Researcher: The target is an L-amino acid ligase C-terminal domain-containing protein from Chloroflexota.

Target sequence: MILRHAIGEEVQSVERDTYAAGVMMIPIPSAGMLKAVKGVEEAEAVPLITGVEITAQLHHLLVPLPEGASYLGFIFARGDTPEAVEEAIRQAHSRLHFEIRREIPVLSMR

Starting minibinder: EPKFGPGEPYLRPIKDDDGNKVLILIVLFRPPYEFKGDGDDTRERYIKLFKRLQKDFGLSEKEADIIIKYFLKMLKQ

The two are predicted to dock like this:
């Protein structure tokens, strides 16, 4: 226990100094025009979240993979374990809402 | 089987609230003595690593740049 205090900081240092960082590439859930993005501040407020970056542009057409080549954005987190990072990112993602209008140019070809 | 060593990225699938599969890229960081700080060679190694992964994730150059900058920032901490 005494060594634990001096070494306690170092006994746990291998695991405490080890941390996980992660990023979700936010998938496009459906084809359509991006009308709005909501919940970004709420997502940023989730514990362990270090950033939310929305890269998709409003009023642009979204094409899901594999036909498209893009994502809606990224959610970044840092935590003590991969599991903590995963949970934080899942929670942040659940706060985001992408309003996508499904009536796309394909229907307007006529 | 050896990976890239400390800081190697790997994929972790999760499900969102709608049940859709989403992939998360995870990097595990180890004590600084395994990374020589913010030296140019350390930065260049990470840039090469994530550019190699760019194709696997279908990332544009801009998107890969965002992710690379994030993980390089993590090396400084």
């Amino acid at each position: 226990m005494i060594l634990r205090h001096a070494i306690g900081e170092e006994v746990q240092s291998v695991e405490r100094d080890t941390y996980a960082a992660g990023v979700m590439m936010i998938p496009i859930p459906s084809a359509g025009m991006l009308k709005a993005v909501k919940g970004v501040e709420e997502a940023e407020a989730v514990p362990l979240i270090t950033g939310v970056e929305i890269t998709a542009q409003l009023h642009h057409l979204l094409v899901p993979l594999p036909e498209g080549a893009s994502y809606l954005g990224f959610i970044f987190a840092r935590g003590d374990t991969p599991e903590a990072v995963e949970e934080a990112i899942r929670q942040a993602h659940s706060r985001l809402h992408f309003e996508i209008r499904r009536e796309i140019p394909v229907l307007s070809m006529r | 089987e050896p990976k890239f060593g400390p800081g190697e990225p790997y994929l972790r699938p999760i499900k969102d609230d709608d049940g859709n599969k989403v992939l998360i890229l995870i990097v595990l960081f180890r004590p600084p003595y395994e990374f020589k700080g913010d030296g140019d060679d350390t930065r260049e190694r990470y840039i090469k690593l994530f550019k190699r992964l760019q194709k696997d994730f279908g990332l544009s150059e801009k998107e890969a740049d965002i992710i690379i900058k994030y993980f390089l920032k993590m090396l400084k901490q």

Modeller: Every structure and binding verdict here comes from computation, not measurement.

Researcher: The first step swaps P6G, I26M, F29Y and P31K into the binder. Pro6 has no steady contact; Ile26 touches target Pro82 and Val85, Phe29 target Tyr19 and Ala21, and Pro31 target Asp17. Tighter, looser or the same?

Modeller: Tighter, by prediction, making this the best design so far. Met26 keeps its neighbours, while Lys31 adds a backbone hydrogen bond to target Asp17. Replacing proline frees a backbone NH and may extend the strand pairing, though no swap is isolated.

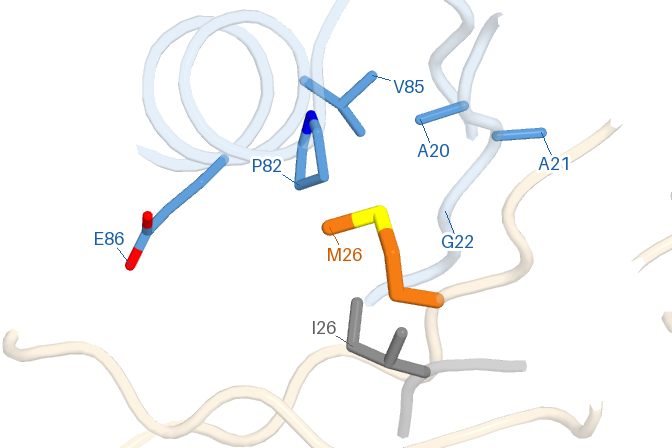
I26M near target Pro82 and Val85, with the old side chain gray, the new orange and target residues blue. Throughout, dashed lines are the polar contacts of just the one model drawn; some don't hold up in repeat predictions, and the text doesn't count them.

Researcher: Do M26F and V27A improve or spoil binding? Met26 rests on target Pro82 and Val85; Val27 pairs its backbone with target Ala21.

Modeller: They are predicted to spoil it badly. Ala27 keeps the pairing, and Phe26 also reaches target Glu86. A rigid ring may fit poorly where a flexible chain sat.

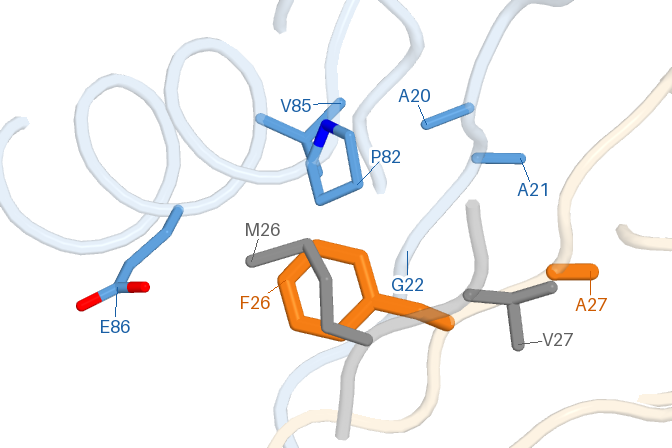
M26F and V27A near target Ala21, Pro82, Val85 and Glu86.

Researcher: Would E63A and M74A tighten or loosen the grip? Glu63 touches target Phe74; Met74 lies against target Ala21 and Arg78.

Modeller: Loosen it, the model says. Ala63 still touches target Phe74, but Ala74 loses both packing partners, and binder Tyr70 loses its hydrogen bond to target Thr50. The shorter side chains probably leave this surface underfilled.

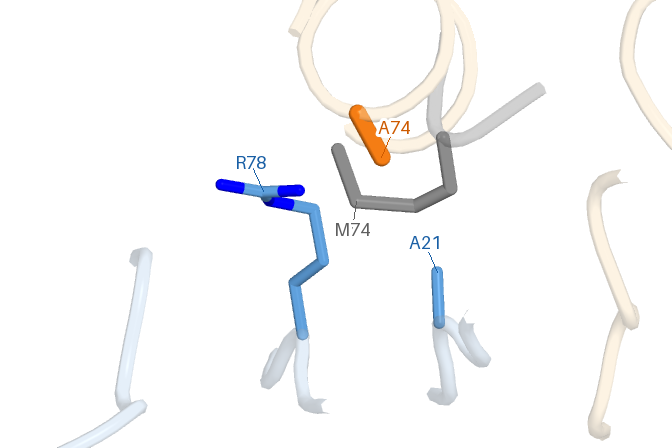
M74A beside target Ala21 and Arg78.

Researcher: Would I67L with K76F beat the best design so far? Ile67 contacts target Val23, Met25 and Phe74; Lys76 grazes target Tyr19.

Modeller: Probably not; they're predicted to be even, so neither is kept. Leu67 trades target Met25 for Phe76, and the binder's new phenylalanine finds no steady partner. This hydrophobic patch seems to accept either isomer.

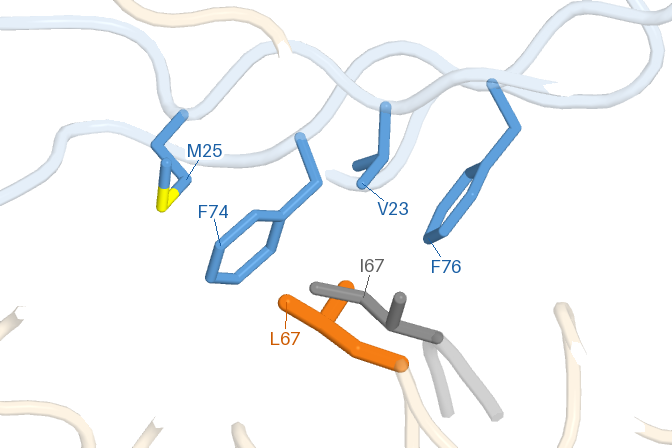
I67L among target Val23, Met25, Phe74 and Phe76.

Researcher: Suppose K3R, I14V, I24E and Y70F go in. Lys3 has no steady contact. Ile14 touches target Glu86 and Arg90, and Ile24 target Gly22, Met24, Glu86 and Ile89. Tyr70 touches target Ala21 and Phe76 and hydrogen-bonds to Thr50 and the Ala77 backbone.

Modeller: Predicted binding weakens sharply, and the binder cannot be placed reliably. Plausibly, Glu24 puts charge into a greasy site beside target Glu86, while Phe70 lacks the hydrogen-bonding hydroxyl.

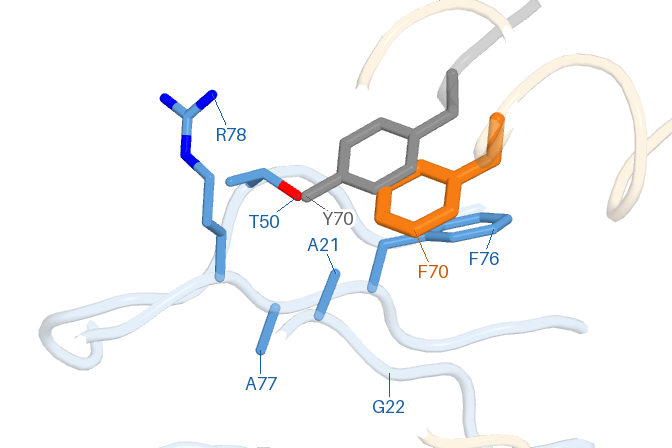
Y70F near target Thr50, Phe76 and Ala77.

Researcher: Your verdict on F4L, E34D, E63M and L72F? Of the old residues, only Glu63 has a steady contact, target Phe74.

Modeller: Looser, as modelled. Leu4 and Met63 reach target Thr18 and Thr55 respectively, but binder Lys31 loses target Asp17. Fraying at the strand's end may outweigh the added packing.

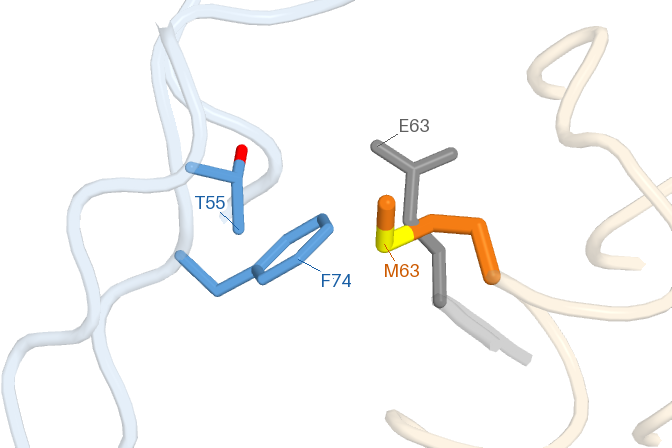
E63M beside target Thr55 and Phe74.

Researcher: Do K3L, F57L, E63Y and M74F help or harm? Lys3 has no steady partner. Phe57 touches target Met25 and bonds through its backbone to Tyr71. Glu63 meets target Phe74, and Met74 target Ala21 and Arg78.

Modeller: They do great harm to predicted binding. Tyr63 adds target Ser70 and Tyr71, and binder Phe74 adds target Thr50, but Leu57 only brushes target Tyr71. The new rings apparently cannot make up for the lost one, and may crowd the helix.

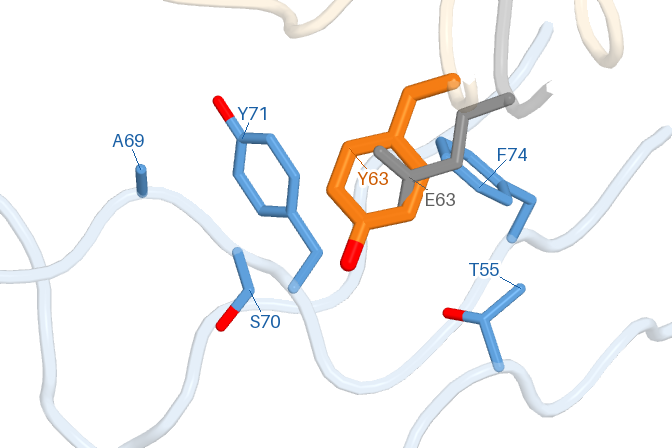
E63Y near target Ser70, Tyr71 and Phe74.

Researcher: Would D16L and K31V change the grip? Asp16 touches target His93, and Lys31 target Asp17 and Tyr19.

Modeller: Hardly, by prediction, so they are dropped. Leu16 still meets target His93, and Val31 keeps the backbone bond to target Asp17, suggesting lysine's charge is dispensable.

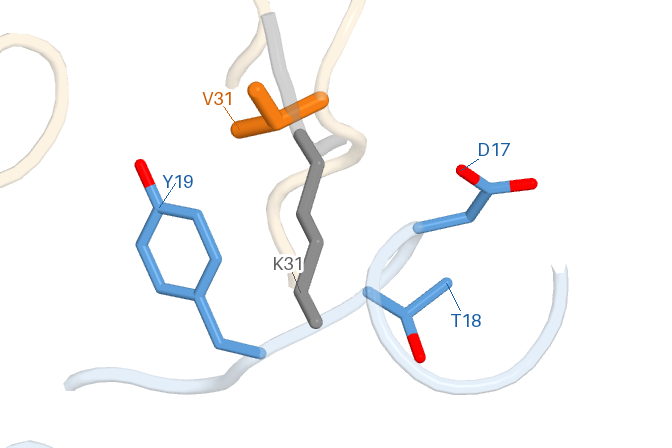
K31V beside target Asp17 and Tyr19.

Researcher: Would I14V with K31E come out ahead? Ile14 touches target Glu86 and Arg90; Lys31 again meets target Asp17 and Tyr19.

Modeller: Probably not; the prediction is a tie, and they aren't kept. Val14 loses target Arg90, and binder Arg12 its salt bridge to target Glu83. Glu31 retains the backbone bond, which may be why even charge reversal is tolerated.

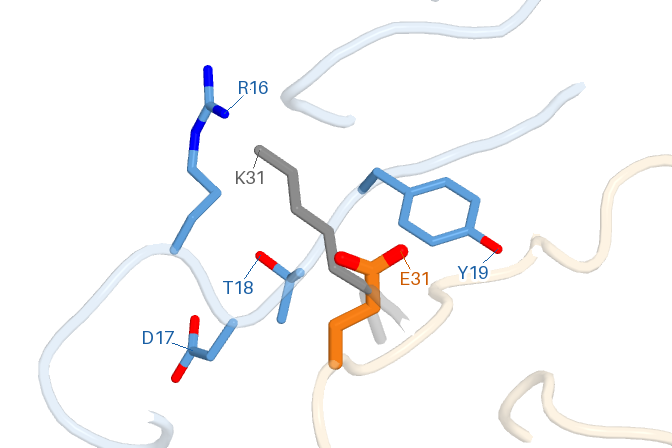
K31E beside target Asp17 and Tyr19.

Researcher: What happens with Y29L, R30E, F35Y and E63K? Tyr29 pairs with target Tyr19, Arg30 skims target Asp17 through Tyr19, Phe35 has no steady contact, and Glu63 touches target Phe74.

Modeller: Binding is expected to weaken greatly. Yet Leu29 stays paired, Glu30 forms a salt bridge with target Arg16, and Lys63 adds target Tyr71. Binder Arg12 and Tyr70 lose some packing, but the contacts don't explain so large a drop.

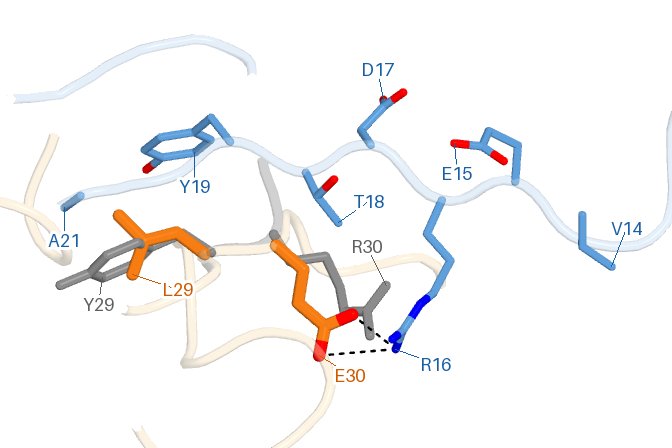
Y29L and R30E near target Arg16 and Tyr19.

Researcher: And L28Y, R30E, E63D and L72S: tighter or looser? Leu28 touches target Ala20 and Pro82, Arg30 skims the target strand, Glu63 meets target Phe74, and Leu72 has no steady partner.

Modeller: Far looser, in the prediction. Tyr28 keeps its neighbours and Glu30 meets target Thr18, but binder Tyr70 and Met74 lose packing. Serine might destabilize the helix. R30E now appears in two large losses, though never alone.

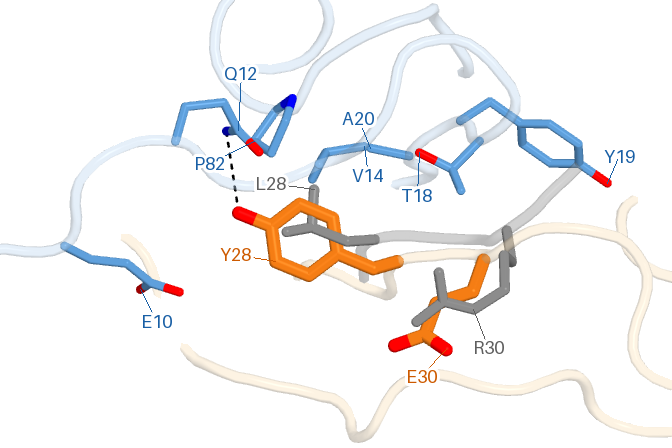
L28Y and R30E near target Thr18, Ala20 and Pro82.

Researcher: Do V27A and Y29F improve or spoil things? The old residues pair with target Ala21 and Tyr19 respectively.

Modeller: Neither, the model suggests, so they are set aside. Both backbone pairings survive, and Phe29 adds packing on target Ala21. The hydroxyl seems optional, and tolerance of V27A points to M26F as the earlier problem.

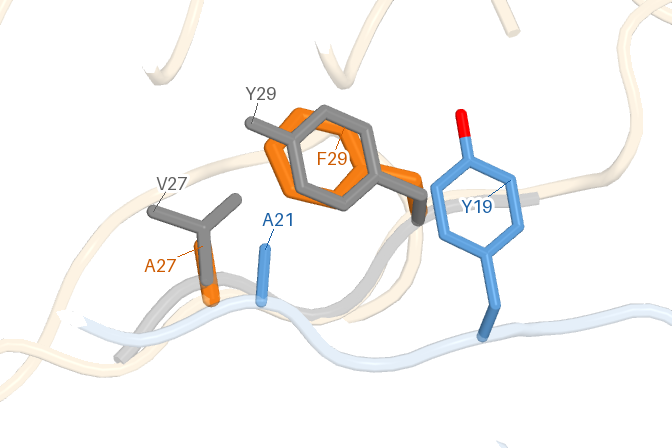
Y29F and V27A beside target Tyr19 and Ala21.

Researcher: Would K31R and L75F tighten or loosen the hold? Lys31 contacts target Asp17 and Tyr19; Leu75 just grazes target Tyr19.

Modeller: Neither is predicted, and they aren't carried forward. Arg31 preserves the backbone bond, while Phe75 finds no steady contact. Binder Tyr70 and Met74 each exchange a hydrogen bond for new packing, perhaps cancelling out.

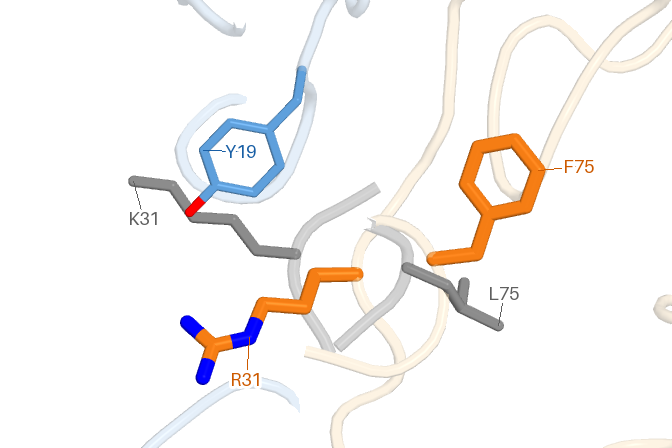
K31R and L75F near target Tyr19, with the old binder laid onto the new pose.

Researcher: Would L11P with L28K beat the best design so far? Leu11 has no steady contact; Leu28 touches target Ala20 and Pro82.

Modeller: Most likely, yes; predicted binding improves, and both are kept. Lys28 retains only target Pro82, and Pro11 makes no steady contact. Binder Tyr29 gains target Ala20, Tyr70 gains target Val23, and Leu25 shifts its packing to target Met25. The binder may settle more snugly, through either swap or both.

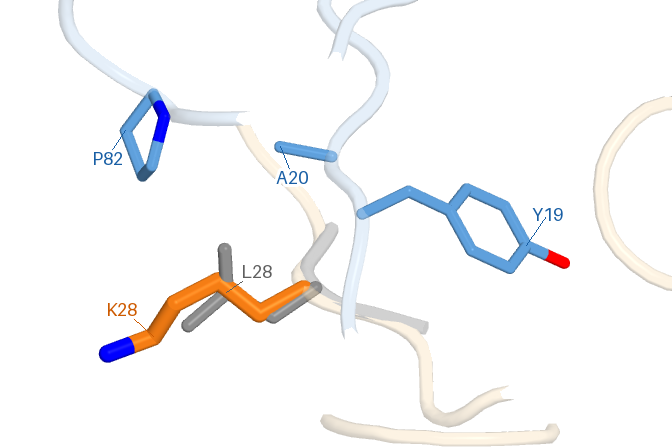
L28K near target Ala20 and Pro82.

Researcher: Suppose we add R12K, K21R, K31R and Y70L. Arg12 forms salt bridges with target Glu83 and Glu86, Lys21 brushes target Pro27, and Lys31 meets target Asp17 and Tyr19. Tyr70 contacts target Ala21, Val23, Thr50, Phe76 and Ala77.

Modeller: Modelled binding weakens. Lys12 bridges only to target Glu86. Leu70 touches target Glu53 and Phe76 but loses both hydrogen bonds. These losses are likelier causes than K31R, which was tolerated before.

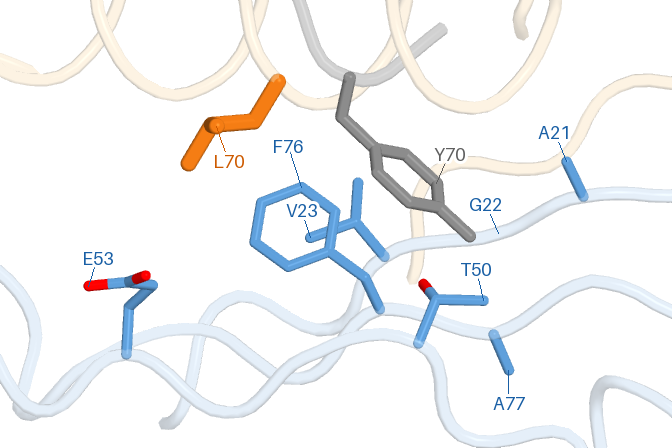
Y70L near target Thr50, Glu53, Phe76 and Ala77.

Researcher: Your verdict on I24P, R30L, K31Y and F71H? Ile24 contacts target Gly22, Met24, Glu86 and Ile89, and Arg30 target Val14. Lys31 meets target Asp17 and Tyr19, and Phe71 covers target Ala21, Gly22 and Val23.

Modeller: Much looser by prediction, with no trustworthy bound structure. Proline could disrupt the pairing strand, and histidine brings polarity to a hydrophobic patch.

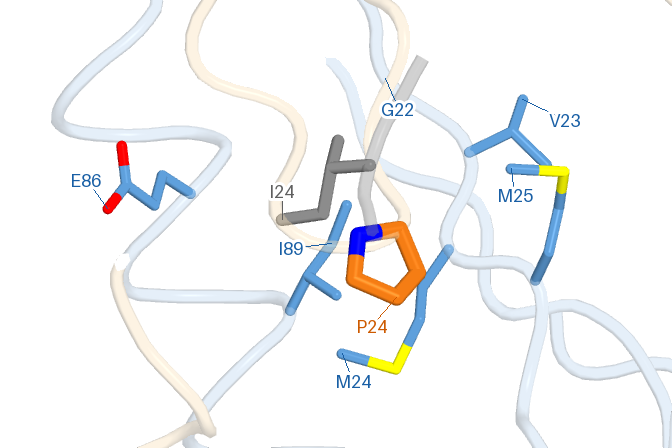
I24P near target Met24, Glu86 and Ile89, with the variant laid onto the earlier design's pose.

Researcher: Which design is best overall?

Modeller: The one carrying P6G, L11P, I26M, L28K, F29Y and P31K, with a confidently modelled interface and better predicted binding than the start.

Final sequence: EPKFGGGEPYPRPIKDDDGNKVLILMVKYRKPYEFKGDGDDTRERYIKLFKRLQKDFGLSEKEADIIIKYFLKMLKQ

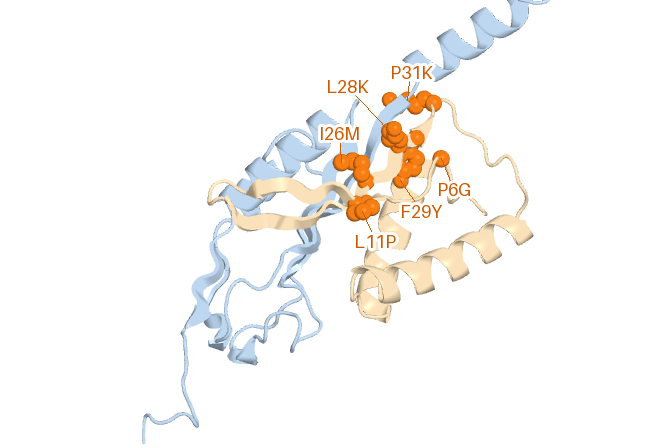
The final complex, target pale blue and binder pale orange, with changed side chains as orange spheres.

Researcher: What does this target want from a binder?

Modeller: The predictions favor a binder strand, Leu23 to Lys31, paired with target Met25 back to Asp17. They favor hydrophobic Ile24, flexible Met26, and a position 31 free to hydrogen-bond through its backbone, whatever its charge. Binder Arg12 suits target Glu83 and Glu86. On the helices, they favor aromatic Phe57 and Phe71, isoleucine or leucine at 67, Met74, and Tyr70 with both ring and hydroxyl.

They disfavor charge or proline at binder position 24, a ring at 26, glutamate at 30 and replacing Glu63. Those swaps always came with others, so individual blame remains an inference.